# Side-chain recognition of an Asteraceae pectinesterase inhibitor domain

The target was a pectinesterase inhibitor domain-containing protein from Asteraceae.

Target sequence: MVMADRKLIESTCKATPSYNLCLTTLLSNPKSSSGDVSDLGLIMVGATRVKATQAIQHIKSLYRSHPELRRSLSECAQMYIAVVKADVPSAIQALDGGQPKFAEDGMADTAVEAQACERSFSGGGAHKSPVTLTEMNKGVENTANVARAIIRMLL

Starting minibinder: DDDEELEELSDEIVAIIWQLRRYIREAAEGPSEELKKIIEALLKELIKLYKKYLKLNPSDDDRFEAEAMKAVVEKMIPKVEEFLKKLKKKLKKQ

Predicted starting complex, target first:
């Protein structure tokens, strides 16, 4: 089993839209070496939670320092609170309960919410998203989509 | 301040929002009277919990998160109500 874990990680990541993101994330977590595909999905969901939490903290800082962006930042906060408090916990619970369909839904919702945060600046708004927030939105979306691809292997 | 009670209510509210999003997605794919009743019950509970949430006072440290939660719930409620109206129409035509 241990000798097959590196091959499992590599074959799993080949099935995702971002092989390198998947590979580096899983290999940096020691639990990956003894995990099955469901455990690899849980690890990637956890990585998504970390990125979303960092985004919330950055939004909070921007909210204080950029009054001209507060409407869009409030919308972003709504999206990322839903990720951290609902999408991620539900995906974890669904994987633990053998219900990968619902876990995949949670990560799909996460990706949509990251996209919605980015789009909150371009709809009728006069101000562009800060570059650092755009990078975080892309990071959350990409990590969530990797998690989705792994979770789909359990369907 | 009421931060501990706000956190507990926030967890309950978020759980209901997640369930609403899931069941609305399922009902959009396959309308049913059972799904409609589930969504109606969850909306009633969301409104009940939100009324309790609005009576509490966050600390300065938690004010940002509390305001974001209020915005989430106030946006969600009319969306669910509108979805229920559309769902009721679909079920009557079946």
């Amino acid at each position: 089993m241990v000798m097959a874990d590196r091959k499992l990680i590599e074959s799993t990541c080949k099935a995702t839209p971002s092989y390198n993101l998947c590979l580096t994330t899983l290999l940096s977590n020691p639990k990956s070496s003894s995990g099955d595909v469901s455990d690899l999905g849980l690890i990637m969901v956890g990585a998504t939670r970390v990125k979303a939490t960092q985004a919330i903290q950055h939004i909070k800082s921007l909210y204080r320092s950029h009054p001209e962006l507060r409407r869009s930042l409030s919308e972003c906060a709504q999206m990322y609170i839903a990720v951290v408090k609902a999408d991620v916990p539900s995906a974890i619970q669904a994987l633990d309960g053998g219900q990968p369909k619902f876990a995949e839904d949670g990560m799909a919702d996460t990706a949509v919410e990251a996209q919605a945060c980015e789009r909150s600046f371009s709809g009728g708004g006069a101000h562009k998203s800060p570059v650092t927030l755009t990078e975080m939105n892309k990071g959350v979306e990409n990590t969530a989509n990797v998690a989705r691809a792994i979770i789909r292997m359990l369907l | 301040d009421d931060d501990e009670e706000l956190e507990e209510l926030s967890d309950e509210i978020v759980a209901i929002i997640w369930q609403l999003r899931r069941y609305i997605r399922e009902a959009a794919e396959g309308p049913s009277e059972e799904l409609k009743k589930i969504i109606e019950a969850l909306l009633k509970e969301l409104i009940k919990l939100y009324k309790k949430y609005l009576k509490l006072n966050p600390s300065d440290d938690d004010r940002f998160e509390a305001e974001a939660m209020k915005a989430v719930v106030e946006k969600m409620i009319p969306k669910v109500e509108e979805f229920l109206k559309k769902l009721k129409k679909k079920l009557k035509k079946q």

All structures and binding effects described here, however plausible, were computed rather than measured.

## 1. A71K and K90R

Engineered into the starting design, A71K and K90R were predicted to tighten binding. In binder helix 3, A71 had rested against target Q78. The longer lysine kept that contact and added a hydrogen bond to target S74, while binder F64 gained contact with target I59. Binder position 90 had no steady partner before or after, so K71 was the likelier contributor, although it was not tested alone. The variant became the current lead.

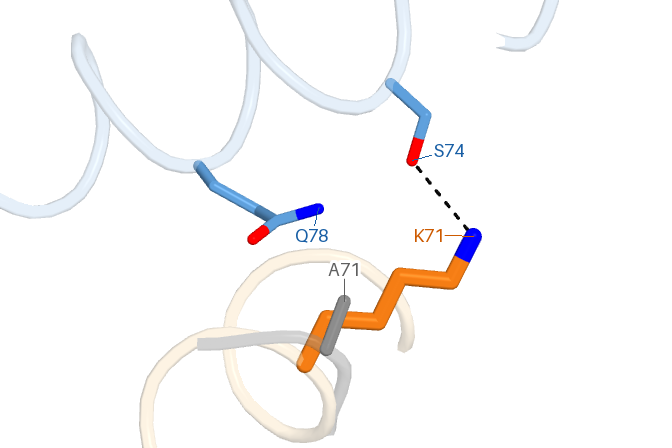
A71K beside target S74 and Q78, with the old side chain gray, the new one orange and target residues blue. Throughout, dashed lines are the polar contacts of just the one model drawn; the text counts only contacts that most of the models share.

## 2. V14A and R22K

Of the two, the current lead and the V14A/R22K variant, the variant was by far the better predicted binder. Both sites lay in helix 1. V14 had touched target K85 and A86, whereas alanine touched only K85; lysine 22 kept the arginine's contact with target F102. Binder D11 gained a salt bridge to K85, while binder D61 and E65 lost polar links to target K60. A smaller residue 14 may have let the helix settle better, but the contacts did not explain so large a gain. Both substitutions were carried forward.

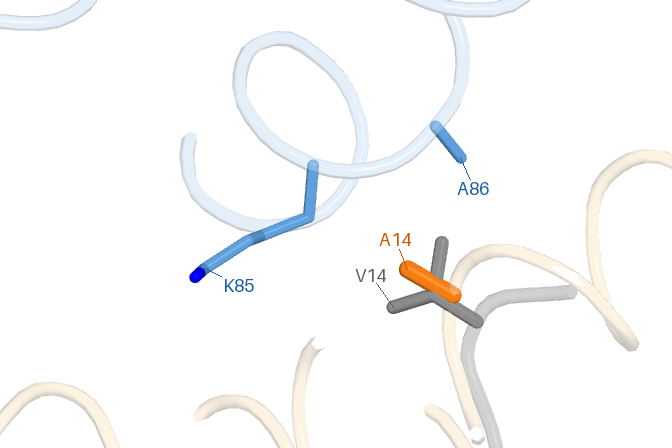
V14A beside target K85 and A86.

## 3. S10D and F64L

According to the prediction, the S10D/F64L variant bound far worse than the current lead. S10, in helix 1, had only grazed target K85, but F64, in helix 3, had lain against target I59, K60, Y63 and A77. Leucine may have been too small to cover that patch, although the variant could not be placed reliably enough to tell. The lead was retained.

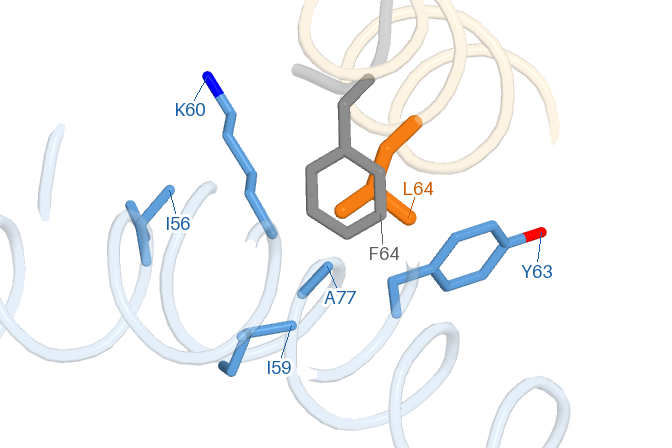
F64L with target I56, I59, K60, Y63 and A77.

## 4. E65P and V72R

As for E65P with V72R, both in helix 3, predicted binding ended up far worse. E65 had touched target I56 and I81 and hydrogen-bonded to Q57, while V72 had rested on target Q78. No dependable model of the new complex emerged. Proline, lacking a backbone NH, could have disrupted the helix, and arginine may have crowded the valine's site. Neither was kept.

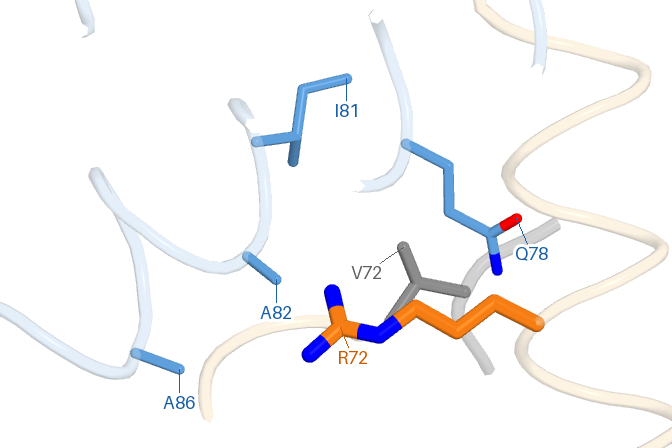
V72R with target Q78, I81, A82 and A86.

## 5. S10W and K71L

Checked in silico, S10W with K71L looked like a major downgrade. Tryptophan put a bulky ring at the slight contact with target K85, and leucine could not supply K71's hydrogen bond to target S74. Either might have mattered, but the binding geometry was too uncertain to show new contacts. The pair was dropped.

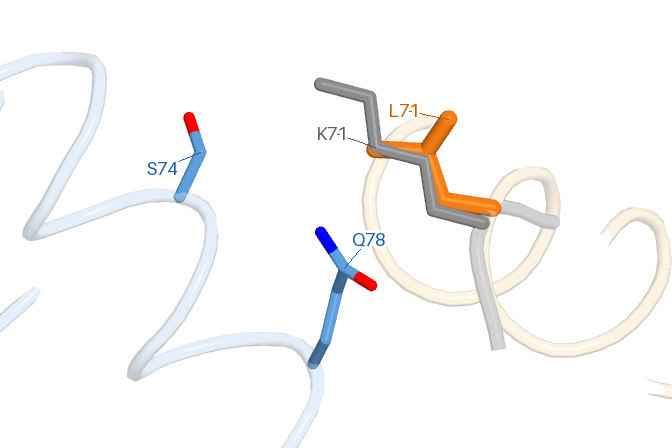
K71L beside target S74 and Q78.

## 6. R25H and A68Y

The binder with R25H and A68Y was expected to bind far less avidly than the current lead. R25, in helix 1, had formed salt bridges with target D105 and D109; the shorter, largely neutral histidine found no steady partner. In helix 3, A68 had nestled against target A77 and I81, whereas tyrosine met I81, A82 and K85. The binder shifted, and its R21 lost salt bridges to target D87 and D109. The ring may have been too large for the original fit. The lead stood.

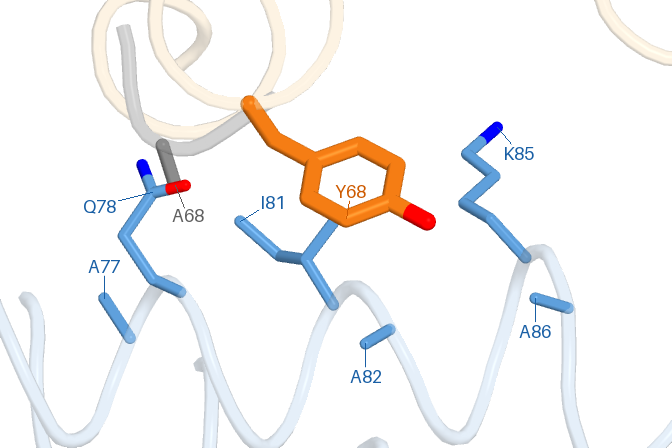
A68Y with target A77, Q78, I81, A82, K85 and A86.

## 7. E7L and K71T

Engineered into the current lead, E7L and K71T greatly loosened predicted binding. In helix 1, leucine reduced E7's salt bridge with target K85 to a glancing contact. Threonine 71 still touched target Q78 but made no hydrogen bond to S74, and binder K75 lost its salt bridge to target E75. Gains elsewhere, including a hydrogen bond from binder S10 to K85, apparently did not compensate. Both were discarded.

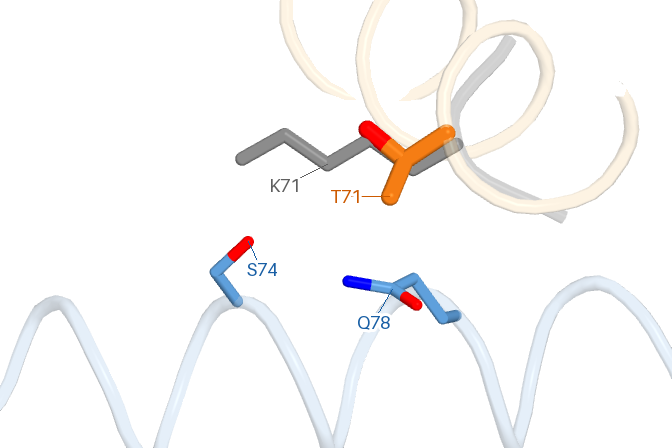
K71T beside target S74 and Q78.

## 8. R25N and K75E

Between the current lead and the R25N/K75E variant, the lead was much the better predicted binder. Asparagine 25 lost the salt bridges to target D105 and D109. In helix 3, K75 had paired with target E75 and hydrogen-bonded to Q78; glutamate merely brushed Q78. Binder W18 also lost its hydrogen bond to target S90. Removing positive charges that faced acidic residues was a plausible cause, and the lead remained.

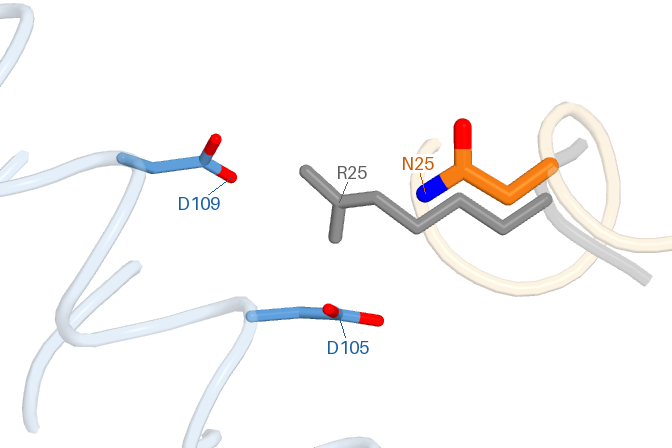
R25N with target D105 and D109.

## 9. D11S and V72E

The prediction had the D11S/V72E variant binding far worse than the current lead. Serine 11, in helix 1, gave up the salt bridge to target K85. Glutamate 72 still lay against target Q78, but introduced a charge at a formerly nonpolar site. Binder W18 lost its hydrogen bond to target S90, and binder R21 its salt bridges to target D87 and D109, suggesting a disturbance beyond the substituted sites. Neither substitution was adopted.

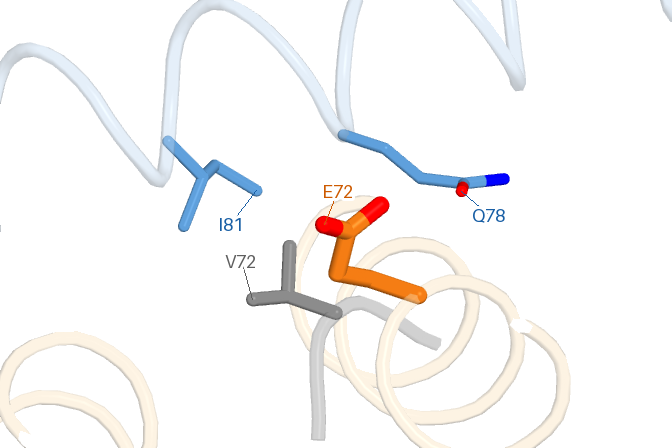
V72E beside target Q78 and I81.

## 10. D11M and A68S

As for D11M with A68S, the binder ended up binding worse in the prediction. Methionine 11 had no steady contact in place of the salt bridge to target K85. Serine 68 preserved the contacts with target A77 and I81, but its hydroxyl may have suited those nonpolar neighbors poorly. Binder D61 and E65 regained their links to target K60, yet the lead prevailed.

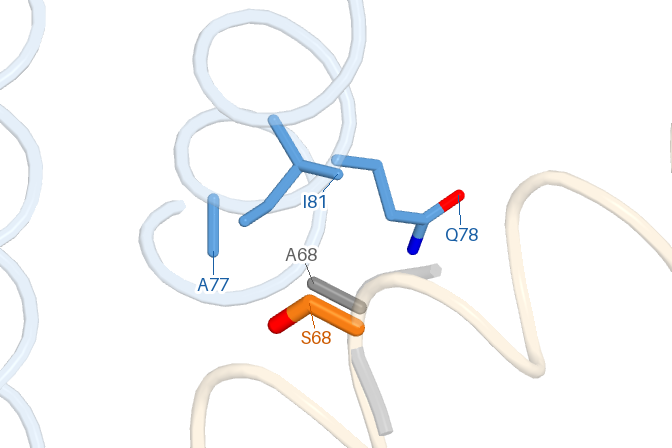
A68S with target A77, Q78 and I81.

## 11. R21K and M69F

Checked in silico, R21K with M69F looked like an upgrade. In helix 1, lysine 21 retained salt bridges to target D87 and D109 but lost the one to E113. In helix 3, M69 had touched target K85; phenylalanine reached I81 as well, plausibly covering more nonpolar surface. Binder S10 and D61 also gained hydrogen bonds to target K85 and K60, respectively. The pair entered the lead together, their separate contributions unresolved.

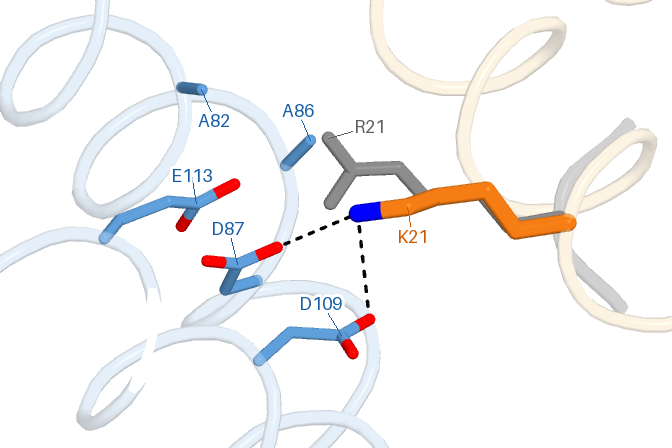
R21K with target A82, A86, D87, D109 and E113.

## 12. R25K and K75Y

The binder with R25K and K75Y was expected to bind less avidly than the current lead. R25 had lain against target D105 and formed a salt bridge with D109. Lysine paired with D105 instead and approached the like-charged target K101. Tyrosine 75 lost the salt bridge to target E75 and the hydrogen bond to Q78. Positive charge alone may not have sufficed at position 25, though the tyrosine could equally have caused the decline. Both were rejected.

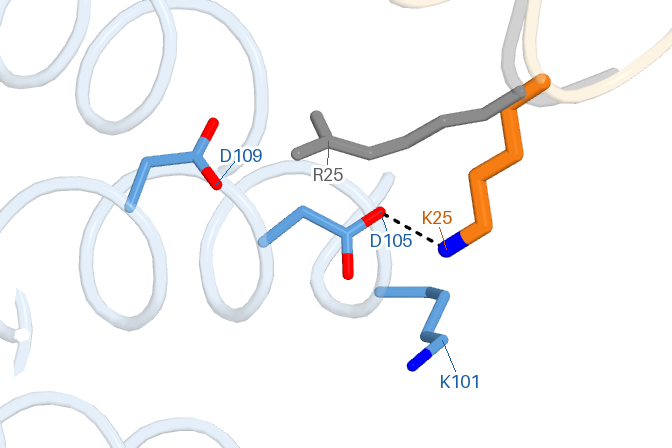
R25K with target K101, D105 and D109.

## 13. W18Y and V73L

Engineered into the current lead, W18Y and V73L tightened predicted binding. In helix 1, W18 had rested on target S90, whereas tyrosine extended its contacts to Q93 and A94. Position 73, in helix 3, had no steady target contact either way. Binder A14, I17 and R25 gained contacts with target P89, A86 and F102, respectively, while binder S10, D11 and A14 lost interactions with target K85. Better seating of helix 1 may have outweighed those losses. The variant became the lead.

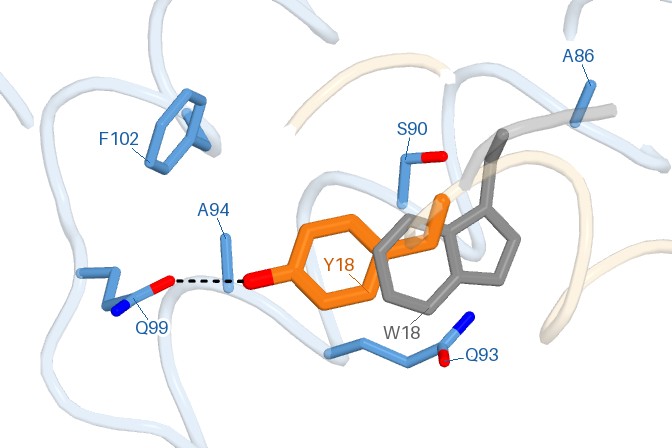
W18Y with target A86, S90, Q93, A94, Q99 and F102.

## 14. Y18N and K71E

Of the current lead and the Y18N/K71E variant, the lead was the far better predicted binder. Asparagine 18 hydrogen-bonded to target S90 and Q93 but lost the ring's snug contact with Q93 and A94. Glutamate 71 kept the hydrogen bond to target S74 and added one to Q78. The extra hydrogen bonds apparently could not offset the lost aromatic surface, the reversed charge, or both. The lead was kept.

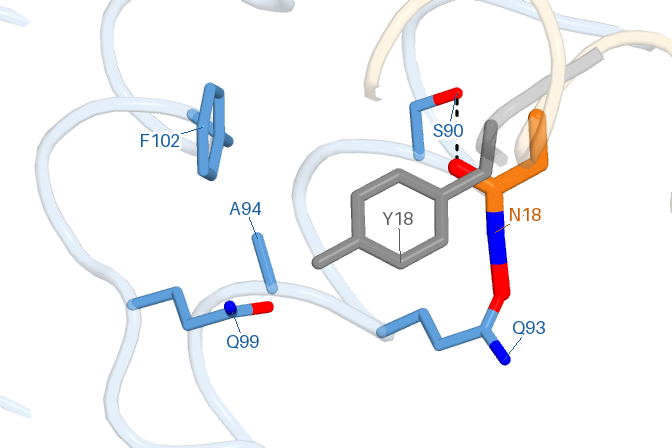
Y18N with target S90, Q93, A94, Q99 and F102.

## 15. A14Y and F69Q

According to the prediction, the A14Y/F69Q variant bound far worse than the current lead. Tyrosine 14 exchanged alanine's contact with target P89 for I81, A82 and K85, while glutamine 69 kept I81 but lost K85. Binder I17 parted from target A86, and binder Y18 from target Q93 and A94. Bulk at position 14 may have displaced helix 1, though losing the F69 ring could also have contributed. Neither was retained.

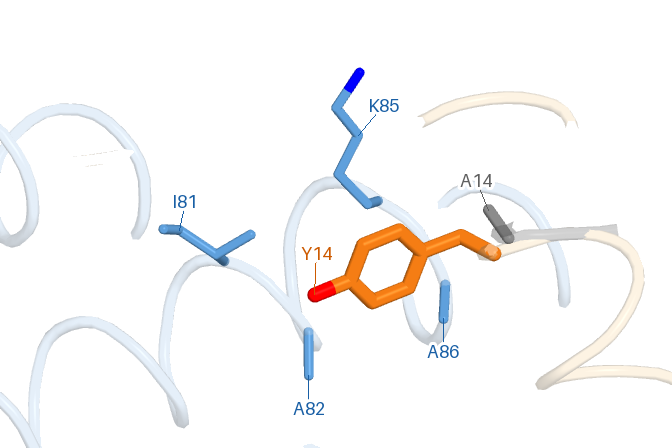
A14Y with target I81, A82, K85 and A86, the old binder superimposed on the new pose.

## 16. E7N and E65L

As for E7N with E65L, predicted binding ended up worse. Neutral asparagine 7 lost the salt bridge to target K85. E65 had touched target I56 and I81, hydrogen-bonded to Q57 and paired with K60; leucine retained only I56. That site seemed to suit glutamate's combination of a hydrocarbon stem and a charged tip. The lead was unchanged.

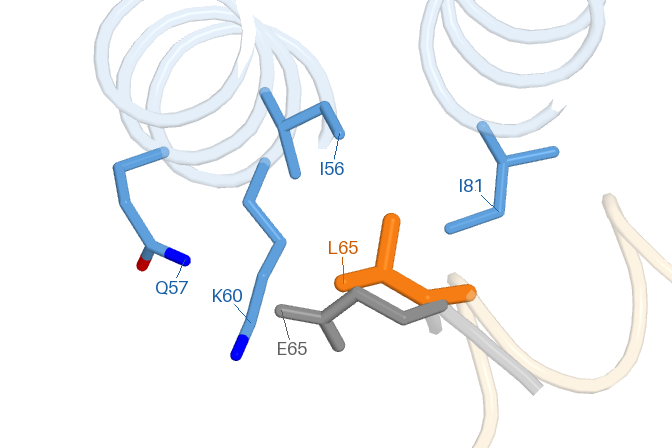
E65L with target I56, Q57, K60 and I81.

## What the predictions favored

The best design was variant 13, which carried V14A, W18Y, R21K, R22K, M69F, A71K, V73L and K90R. It was predicted to bind far better than the starting design, with a confidently modelled interface.

Final sequence: DDDEELEELSDEIAAIIYQLKKYIREAAEGPSEELKKIIEALLKELIKLYKKYLKLNPSDDDRFEAEAFKKVLEKMIPKVEEFLKKLKKRLKKQ

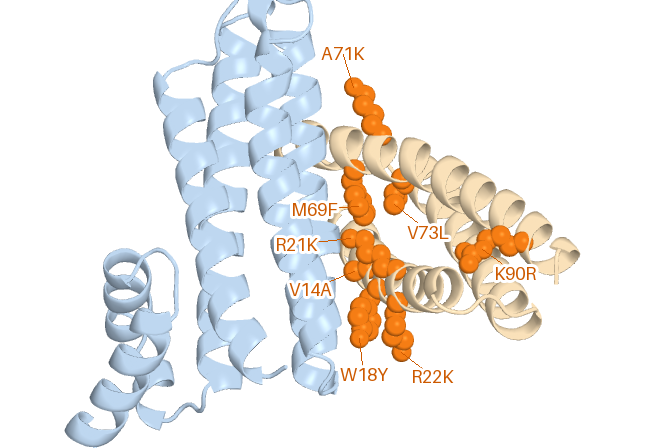
The final complex, with the target pale blue, the binder pale orange and side chains differing from the start shown as orange spheres.

Substitutions were always paired, so preferences at single positions remained inferences. Along binder helix 1, the predictions favored acidic E7 facing target K85, small A14 against P89, and aromatic Y18 over S90, Q93 and A94. Binder K21 and R25 supplied positive charge to the target's acidic D87, D105 and D109, while binder I17 and K22 rested on target A86 and F102.

Along helix 3, they favored aromatic F64 on the patch around target Y63 and F69 on I81 and K85, with glutamate 65 reaching target Q57 and K60. Compact, nonpolar A68 fitted against target A77 and I81, and V72 against Q78 and A82. Lysines 71 and 75 hydrogen-bonded to target S74 and Q78, respectively.

The predictions argued against bulky rings at binder positions 10, 14 and 68, proline at 65, charge at 72, and loss of aromatic character at 18, 64 or 69. They also disfavored neutralizing E7 or D11 and replacing R25, K71 or K75, even where the replacement offered new hydrogen bonds.